# Designing a minibinder against a GCN5-related N-acetyltransferase from Kribbella

Target, a GCN5-related N-acetyltransferase from Kribbella: MELTTVTGTDALLHADRLDELYRDVFGAPPWNEKPAELDAFAGRLEENAARPGFRLVTAVVGGTVRGFGAGWPTVAPFRRDRAYGTVFDELGADQVDRHLVGAFEVDELAVHPASQGLGIGRAVLTTLCAGEPSWLLTSHQAVDTVAFYRRVGWQELPSQVPEPRLAVFVSPRAAGQDVG

Starting binder: MKKKVPVFLKYYLDNAEGYLRFVRALSYDEDFDLDEAKKKFASLKSDDEKERYLDELLEEAAPDLDVEEANEAYKNGKIEEFLDYYAYKRVNR

Modelled complex:
């Protein structure tokens, strides 16, 4: 398994291979994204690659891209659009300011179905975060994904609502707080 | 003839805030104001006007949502689970 980190718009040099992997992962069960949704990935990658501090990691196995992860730093003020409004509502301002602002957000993590169980997800995640305080959000309905982040030692932030829609995880070092 | 609105929107006539949070979750508009949208919804006089407003928001935020699947989820008492999945299926998974 060969891991490669790219930053900024250099990620677009991998765009065709990433698009193929994305379609194989998210075009299949359980996600079953429709053609219009799959077609939107390339434009979204281009937009995200322009974000300050964007980086992406690819995992190549046997000459084929079998996994990737991407993310960027979280800047103030914390955004409220899309899922981020729900994150803010369910965690509250104090937790967002303490744990998320200034941390690296893992936006995407994908492993090809045929390459599951080979440690690719953990390797991509570890390389992408590069030892920096990091966070991510996922859906509680993604039970296997939630189980994965717990298994690799990420810690879920407590919700201020009784039945949160999102699970927000922080990397083990971010969850450790200040040491003094 | 006028476009039919999705049947599942009837569920949200009594829970507009839940629907508007779903719309926000799909919107790239950082200026989306949940309170203003709630006020707009409340200002409408009829269920038909309310349903059309919710449908306009759906078409803008989720033009590729499969309305037949959503209506089936509604019939099975699973519309909130379905919309949550749809809204958050692209978050880290």
């Amino acid at each position: 398994m060969e891991l490669t980190t790219v930053t900024g718009t250099d990620a677009l040099l991998h765009a065709d291979r990433l698009d193929e992997l994305y379609r194989d992962v998210f075009g299949a069960p359980p996600w079953n994204e429709k053609p219009a949704e799959l077609d939107a990935f390339a434009g979204r990658l281009e937009e995200n690659a322009a974000r300050p501090g964007f980086r992406l990691v690819t995992a190549v196995v046997g000459g084929t891209v079998r996994g990737f992860g991407a993310g960027w730093p979280t800047v103030a003020p914390f955004r409220r659009d899309r899922a981020y409004g729900t994150v803010f509502d369910e965690l509250g301002a104090d937790q967002v300011d303490r744990h998320l602002v200034g941390a690296f957000e893992v936006d995407e993590l994908a492993v090809h179905p045929a390459s599951q169980g080979l440690g690719i997800g953990r390797a991509v995640l570890t390389t992408l975060c590069a030892g920096e305080p990091s966070w991510l959000l996922t859906s509680h309905q993604a039970v296997d994904t939630v189980a994965f982040y717990r298994r690799v030692g990420w810690q879920e932030l407590p919700s201020q609502v009784p039945e949160p829609r999102l699970a927000v995880f922080v990397s083990p070092r971010a969850a450790g707080q200040d040491v003094g | 003839m006028k476009k039919k609105v999705p049947v599942f929107l009837k569920y949200y006539l009594d829970n507009a805030e839940g629907y508007l949070r779903f719309v926000r979750a799909l919107s790239y508009d950082e200026d989306f104001d949940l309170d203003e949208a709630k006020k707009k919804f409340a200002s409408l006089k009829s269920d038909d006007e309310k349903e059309r407003y919710l449908d306009e928001l759906l078409e803008e935020a989720a033009p590729d949502l499969d309305v037949e699947e959503a209506n089936e989820a509604y019939k099975n008492g699973k519309i909130e689970e379905f919309l949550d999945y749809y809204a958050y299926k692209r978050v880290n998974r």

Every structure and every binding outcome below was computed by a model, not measured, and none should be taken as an experimental result.

## Tyrosine in place of Ala25, leucine in place of Arg93

This double mutant was a poorer predicted binder than the starting design, which remained the current lead. Ala25, on the binder's second helix, had only grazed the target's Arg82 and Ala83; Tyr25 packed against both. At the binder's C-terminal end, Arg93 had paired with the target's Glu33, hydrogen-bonded to Tyr22 and packed on Phe26 and Trp31. Leu93 made only slight contact with Asp107 and Leu137. The binder's Tyr88 also lost its contacts with Ala83 and Thr86. A likely reason is that the leucine gave up a charge pairing and found little in return, though the two mutations were not separated.

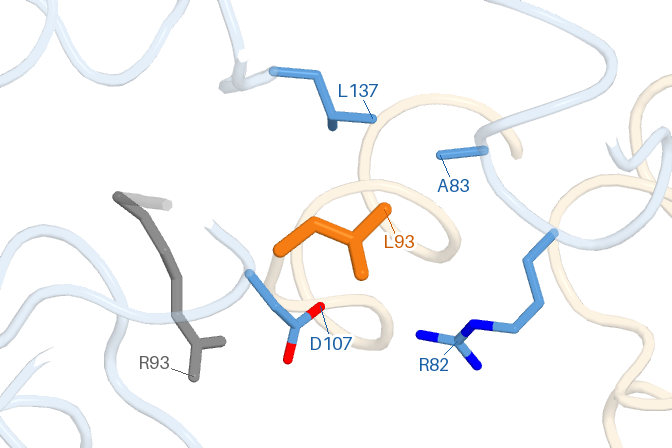
Leucine in place of Arg93, with the old side chain gray, the new one orange and the target's Arg82, Ala83, Asp107 and Leu137 blue; the old binder is laid onto the new pose. These views use one predicted model apiece and draw its polar contacts as dashes; a bond that most other predictions lack is treated as absent in the text.

## Glutamine in place of Asp84, asparagine in place of Tyr85

The calculation strongly disfavored this mutant, and the current lead stayed as it was. Both residues sat on the binder's sixth helix. Asp84 had formed a salt bridge with the target's Arg165, while Tyr85 lay lightly against Pro30, Trp31 and Gln141. The mutant's pose was not modelled reliably, so its new contacts cannot be read. Asparagine is smaller than tyrosine and has no aromatic ring, which may have cost contact beside Trp31, but the share of each mutation is unknown.

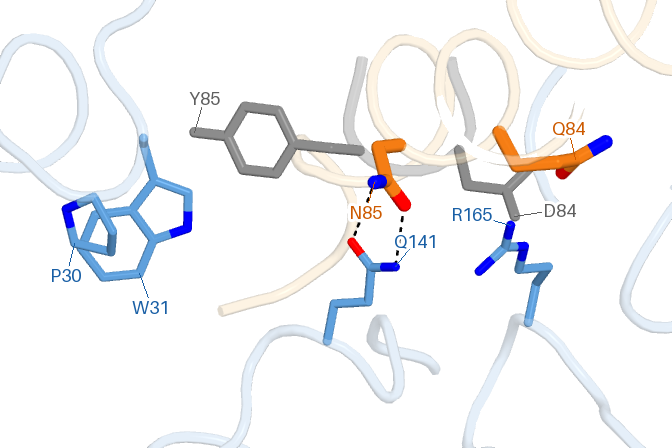
Glutamine in place of Asp84 and asparagine in place of Tyr85, with the target's Pro30, Trp31, Gln141 and Arg165.

## Glutamate in place of Ala25, threonine in place of Asp29, glycine in place of Lys89

A large predicted loss followed, and this mutant was set aside. In the current lead, Ala25 and Asp29 made only slight contact with the target, the first with Arg82 and Ala83 and the second with Asp81. Lys89, just after the sixth helix, had more to lose: it formed a salt bridge with the target's Glu37. Glycine has no side chain to offer that acid, which may explain part of the loss. With three mutations together and no dependable pose, the blame cannot be divided.

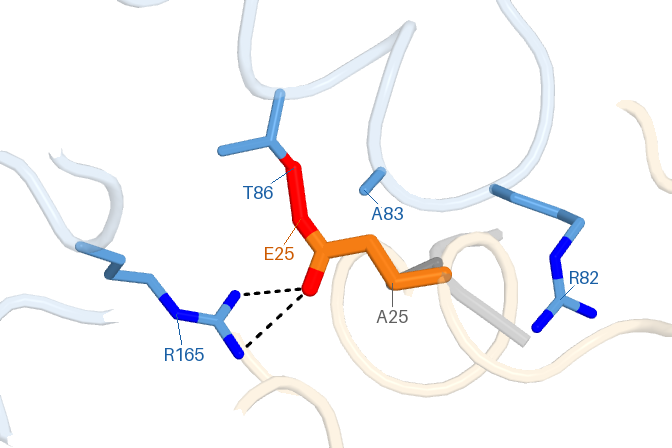
Glutamate in place of Ala25, with the target's Arg82, Ala83, Thr86 and Arg165.

## Threonine in place of Glu81, leucine in place of Arg93

Predicted binding was greatly reduced, so the starting design was still the current lead. Glu81, on the sixth helix, had only brushed the target's Gln141. Arg93 again had the richer set of contacts, with Tyr22, Phe26, Trp31 and Glu33. Leucine cannot pair with Glu33, a plausible contributor, but the model gave no trustworthy pose to show where either new side chain went.

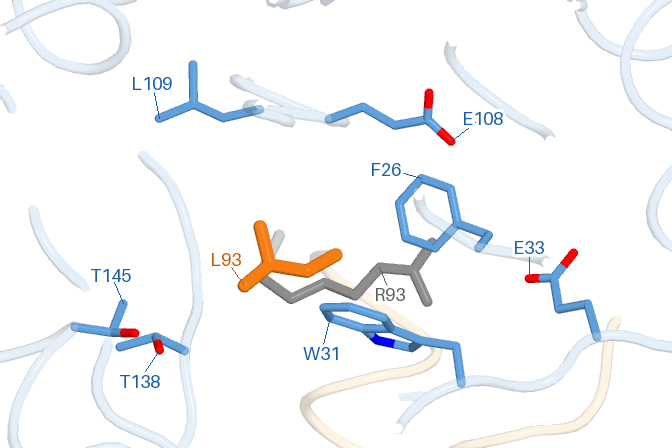
Leucine in place of Arg93, with the target's Phe26, Trp31, Glu33, Glu108, Leu109, Thr138 and Thr145.

## Serine in place of Ala25, serine in place of Tyr28

This pair, too, came out as a far poorer predicted binder and was not carried forward. Tyr28, in the loop after the second helix, had packed on the target's Arg82, next to the slight contact from Ala25. Serine is much smaller than tyrosine and carries no charge, so it probably offered Arg82 less. The mutant's pose was too uncertain to check this.

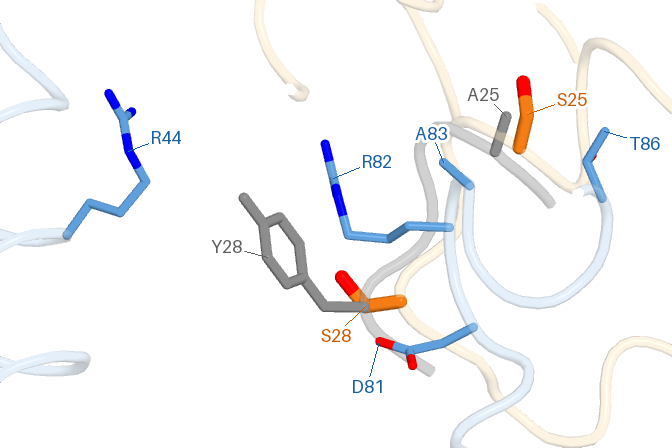
Serine in place of both Ala25 and Tyr28, with the target's Arg44, Asp81, Arg82, Ala83 and Thr86.

## Methionine in place of Leu26, aspartate in place of Tyr28

Here the calculation showed a predicted gain, and the mutant became the current lead. Tyr28 had packed on the target's Arg82; Asp28 formed a salt bridge with it instead. Leu26 had made only slight contact with Arg82, and Met26 had no steady contact with the target. The opposite charge facing Arg82 is the likelier source of the gain, although the two mutations were made together.

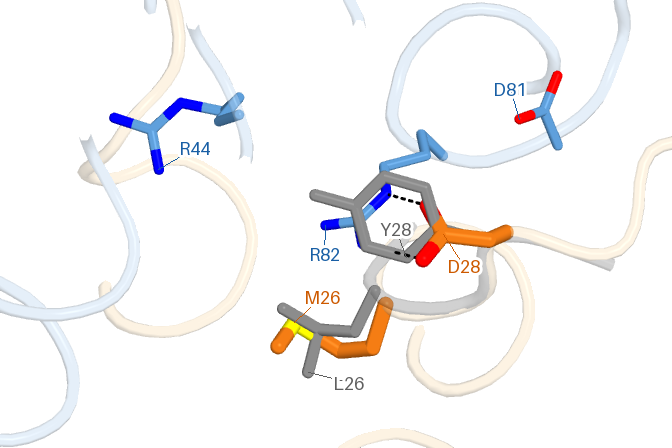
Aspartate in place of Tyr28 and methionine in place of Leu26, with the target's Arg44, Asp81 and Arg82.

## Serine in place of Arg24, tyrosine in place of Asp84, asparagine in place of Arg90

The triple mutant was strongly disfavored, leaving the current lead unchanged. Arg24, on the second helix, had formed a salt bridge with the target's Asp89, packed on Gly85 and shared a backbone-to-backbone hydrogen bond with Arg82. Asp84 had paired with Arg165. Arg90, by contrast, sat near the target's Arg44, a like charge. Serine and tyrosine could not replace the two salt bridges, which may account for much of the loss, but no reliable pose was available.

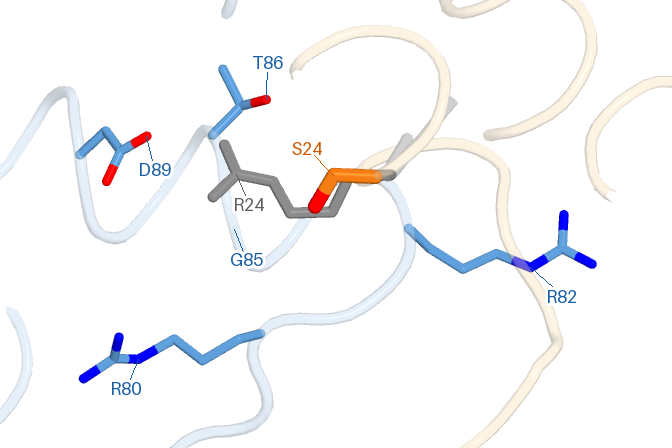
Serine in place of Arg24, laid onto the earlier design's pose, with the target's Arg80, Arg82, Gly85, Thr86 and Asp89.

## Lysine in place of Met26, aspartate in place of Glu69, leucine in place of Arg93

This combination was a better predicted binder and became the current lead. The modelled binder shifted on the target. Leu93 now packed on Leu109 and Phe148, in exchange for Arg93's contacts with Tyr22, Phe26, Trp31 and Glu33. On the fifth helix, Asp69 formed a salt bridge with the target's Lys34, which Glu69 had only grazed, and the binder's Asp66 packed there too. Lys26 lightly touched Arg82. Arg24 gained contacts with Arg82 and Thr86, while Tyr88 lost Thr86. Leucine suits nonpolar neighbors, so its new setting may have offset the lost charge pairing, but the gain belongs to the whole set.

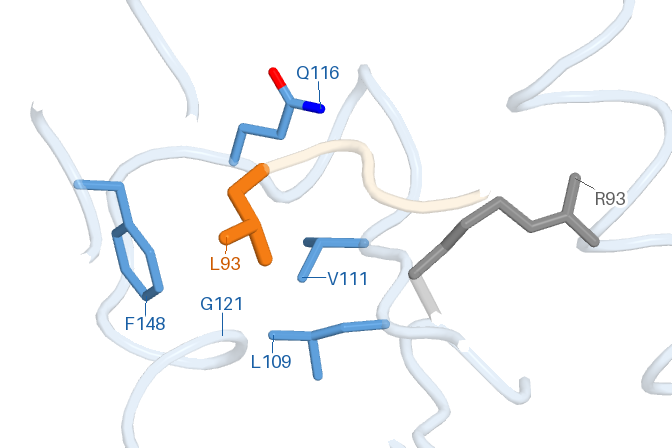
Leucine in place of Arg93, with the target's Leu109, Val111, Gln116, Gly121 and Phe148; the old binder is laid onto the new pose.

## Glutamate in place of Asp69, threonine in place of Asp84, arginine in place of Leu93

Predicted binding was essentially unchanged, and the current lead was kept. The binder moved again. Arg93 regained Tyr22, Phe26, Trp31 and Glu33, giving up Leu93's packing on Leu109 and Phe148. Glu69 lost the salt bridge with Lys34. Asp84 had paired with the target's Arg165 and hydrogen-bonded to Ser139; Thr84 instead packed on Gln141 and Arg165 and hydrogen-bonded to Arg165. Gains and losses may simply have balanced.

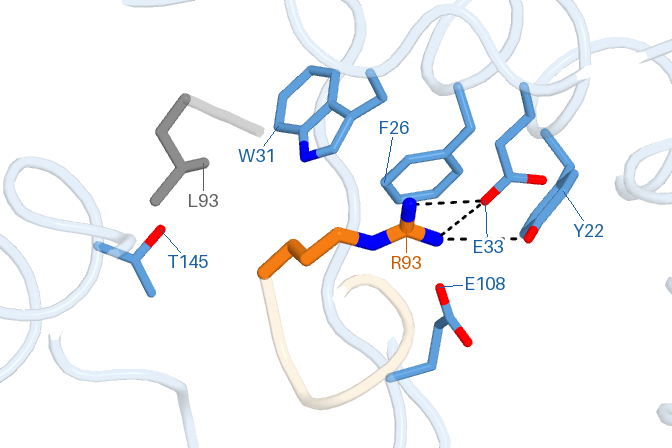
Arginine in place of Leu93, with the target's Tyr22, Phe26, Trp31, Glu33, Glu108 and Thr145; the old binder is laid onto the new pose.

## Proline in place of Ala25, phenylalanine in place of Tyr86

A large predicted loss kept this mutant from advancing. Ala25 sat within the second helix, lightly touching the target's Arg82 and Ala83, and Tyr86, on the sixth, packed on Glu37. Proline fits poorly inside most helices, so it may have disturbed the segment that carries Arg24. Phenylalanine differs from tyrosine only in lacking the hydroxyl group. The pose was not dependable, and the mutations were not tested apart.

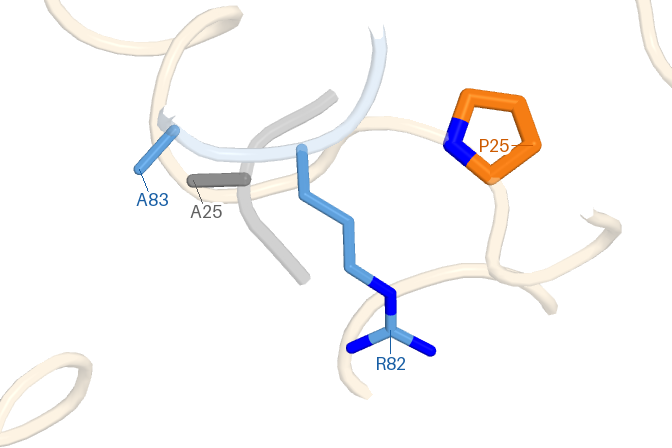
Proline in place of Ala25, laid onto the earlier design's pose, with the target's Arg82 and Ala83.

## Leucine in place of Arg24, histidine in place of Ser27, histidine in place of Tyr88

The calculation placed this mutant far below the current lead, which did not change. Arg24 had formed a salt bridge with the target's Asp89 and further contacts with Arg82, Gly85 and Thr86. Ser27 had hydrogen-bonded to Arg82 through its own backbone, and Tyr88 had packed on Ala83 and Leu166. Leucine is uncharged and cannot pair with Asp89, a probable part of the loss. With no clear pose, the roles of the two histidines stayed open.

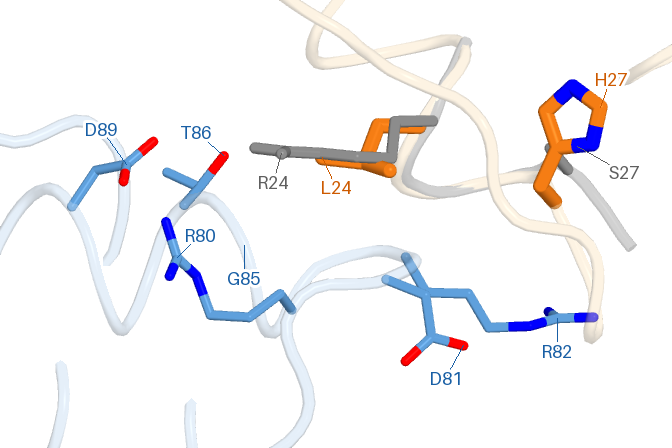
Leucine in place of Arg24 and histidine in place of Ser27, laid onto the earlier design's pose, with the target's Arg80, Asp81, Arg82, Gly85, Thr86 and Asp89.

## Threonine in place of Asp84, arginine in place of Leu93

Predicted binding was greatly reduced, and the current lead held. The contacts alone do not explain so large a drop. Thr84 packed on the target's Gln141 and Arg165 and hydrogen-bonded to Arg165, while Arg93 packed on Phe26 and Trp31 and paired with Glu33 and Glu108. Arg24 lost its contact with Thr86 and its packing on Arg82. One visible drawback was that Arg93 also lay near the target's Arg44, where like charges would repel.

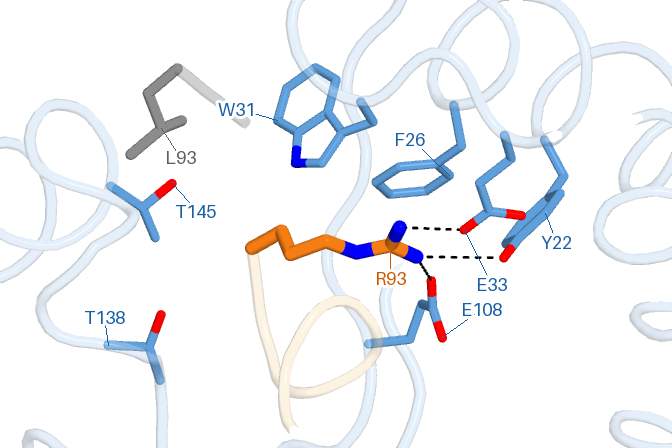
Arginine in place of Leu93, with the target's Tyr22, Phe26, Trp31, Glu33, Glu108, Thr138 and Thr145; the old binder is laid onto the new pose.

## Methionine in place of Lys26, threonine in place of Asp84, arginine in place of Leu93

This mutant was favored by the calculation and became the current lead. Thr84 packed on the target's Gln141 and Arg165 and hydrogen-bonded to Arg165. Arg93 packed on Phe26 and Trp31 and paired with Glu33, this time without crowding Arg44. The binder's Phe22 newly packed on Arg165, and its Glu30 paired with Arg79. The previous mutant differed only in keeping Lys26, so in this setting methionine was the better choice there. Met26 had no steady contact with the target, whereas Lys26 had lightly touched Arg82; removing a positive charge near that arginine may have helped.

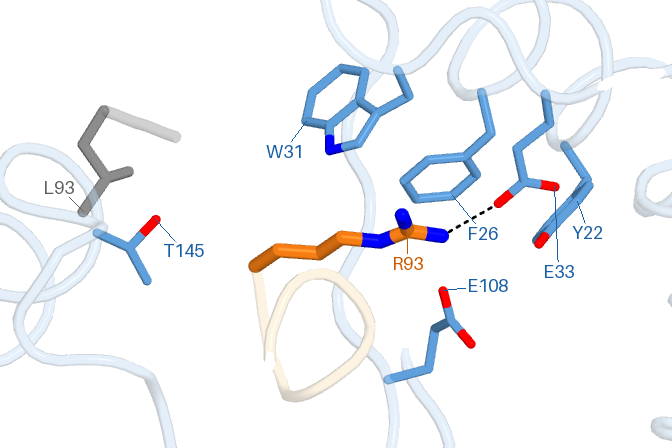
Arginine in place of Leu93, with the target's Tyr22, Phe26, Trp31, Glu33, Glu108 and Thr145; the old binder is laid onto the new pose.

## Methionine in place of Leu83, glycine in place of Arg90

The result was another predicted gain, and this mutant replaced the current lead. Arg90 had packed on and paired with the target's Glu37, but it also lay close to Arg44. Gly90 gave up both the attraction and the repulsion. Position 83 had no steady contact with the target before or after the mutation. Relief from Arg44 may have outweighed the lost pairing, especially as the neighboring Lys89 could still serve Glu37, but the two mutations were not separated.

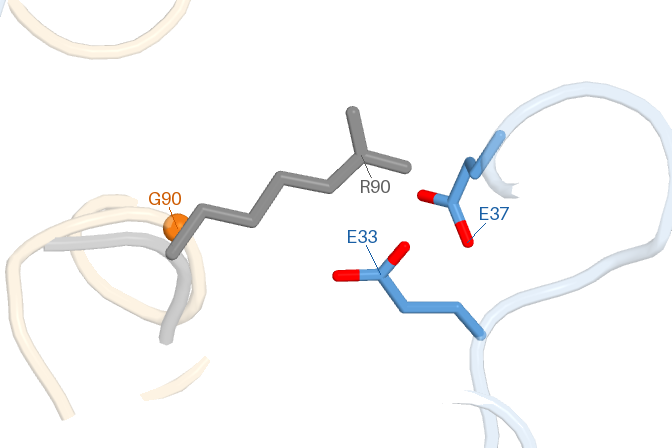
Glycine in place of Arg90, with the target's Glu33 and Glu37.

## Asparagine in place of Arg24, tyrosine in place of Glu30

Far poorer predicted binding ruled this mutant out, and the current lead stayed. Arg24 had held the target's Asp89 by a salt bridge, along with Arg82 and Gly85; Asn24 kept only a hydrogen bond to the backbone of Arg80. Glu30, in the loop after the second helix, had packed on Asp81 despite the like charge, and Tyr30 packed there and added a hydrogen bond. Because the contacts at position 30 looked no worse, the lost charge pairing at position 24 is the more likely cause.

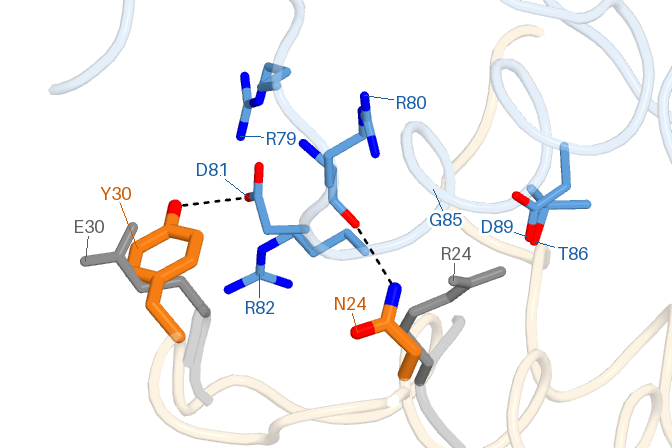
Asparagine in place of Arg24 and tyrosine in place of Glu30, with the target's Arg79, Arg80, Asp81, Arg82, Gly85, Thr86 and Asp89.

## Glutamine in place of Ala25, glutamine in place of Glu30, histidine in place of Arg93

This triple mutant suffered a large predicted loss and was not carried forward. Arg93 had paired with the target's Glu33, packed on Phe26 and Trp31, and hydrogen-bonded to Tyr22. Histidine is smaller and often uncharged, so it may have been a weaker partner for Glu33. Glutamine removed the like charge between Glu30 and Asp81 with no net benefit. The pose was unreliable, and the three effects cannot be told apart.

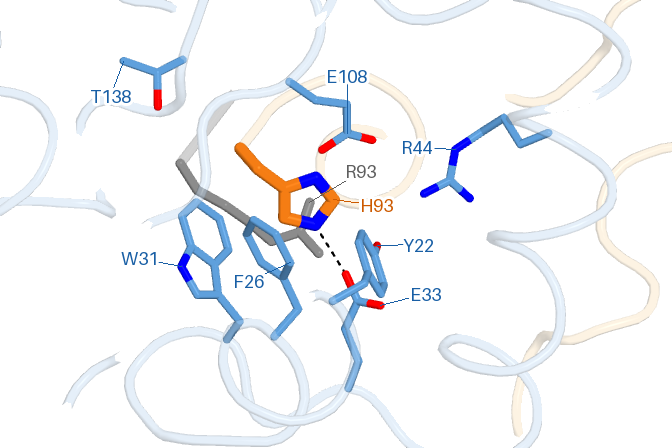
Histidine in place of Arg93, with the target's Tyr22, Phe26, Trp31, Glu33, Arg44, Glu108 and Thr138.

## Glutamine in place of Met26, histidine in place of Asn92, valine in place of Arg93

The calculation strongly disfavored this mutant as well, and the current lead remained. Asn92 had bonded to the target's Leu137, Thr138 and Tyr149; His92 turned to Tyr22, Phe26, Trp31 and Glu33, much of the ground Arg93 had held. Val93 packed on Val106, Asp107 and Leu136. Gln26, like Met26, had no steady contact. The histidine did not appear to make up for both the lost asparagine contacts and the arginine's salt bridge, though the mutations came as a set.

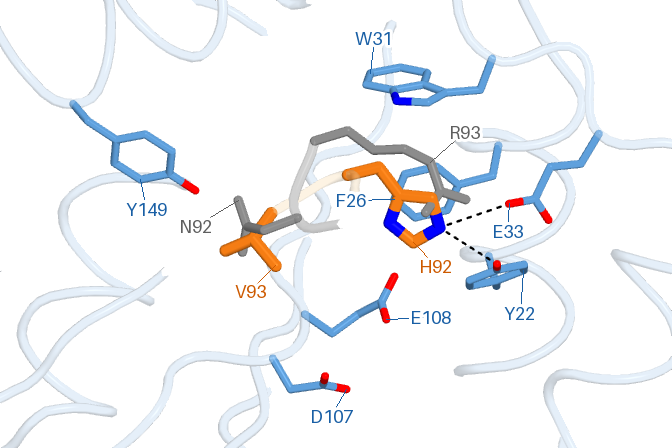
Histidine in place of Asn92 and valine in place of Arg93, with the target's Tyr22, Phe26, Trp31, Glu33, Asp107, Glu108 and Tyr149.

## The best design

The overall best was the mutant that brought in Met83 and Gly90. It differed from the starting design at six positions, Met26, Asp28, Asp69, Met83, Thr84 and Gly90, and its predicted gain over that design was large.

Final binder: MKKKVPVFLKYYLDNAEGYLRFVRAMSDDEDFDLDEAKKKFASLKSDDEKERYLDELLEEAAPDLDVEDANEAYKNGKIEEFMTYYAYKGVNR

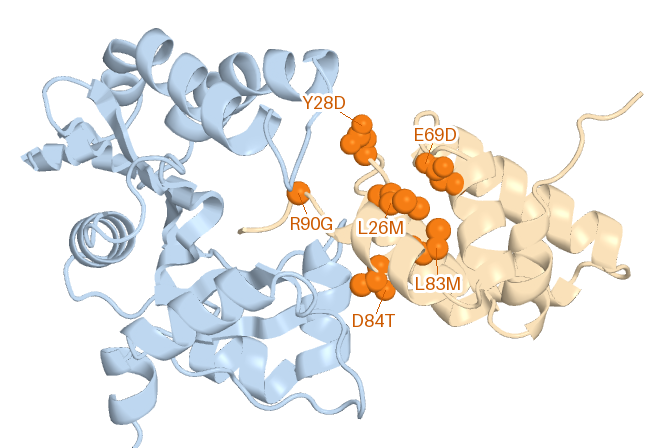
The whole final complex, with the target pale blue, the binder pale orange and the side chains that differ from the start shown as orange spheres.

## What this target wants from a binder

The predictions favor a binder that matches charge with charge. On the second helix, position 24 calls for arginine, facing the target's Asp89 and Gly85: serine, leucine and asparagine all accompanied large losses, though never alone. Next to it, alanine at position 25 is the safe choice, since every replacement tried, large or small, came in a losing combination. Aspartate at position 28 suits the target's Arg82, and methionine at position 26 beat lysine in the one direct comparison, although lysine had been part of an earlier gain.

On the sixth helix, threonine at position 84 can serve Arg165 and Gln141 without a charge, but its value depended on the rest of the design. Tyrosines at 85, 86 and 88 are best kept, with the caution that each was changed only alongside other residues. Lys89 offers Glu37 a positive partner.

At the C-terminal end, asparagine at position 92 and arginine at position 93 together reach Leu137, Thr138, Tyr149, Phe26, Trp31 and Glu33. Leucine at position 93 was tolerated only when the binder shifted to give it nonpolar neighbors, and histidine and valine appeared only in losing sets.

What to avoid is positive charge crowding Arg44, where glycine at position 90 was part of a gain, and the loss of a charged side chain that already has an opposite partner. Contacts alone did not always foretell the outcome, so combinations deserve testing as combinations.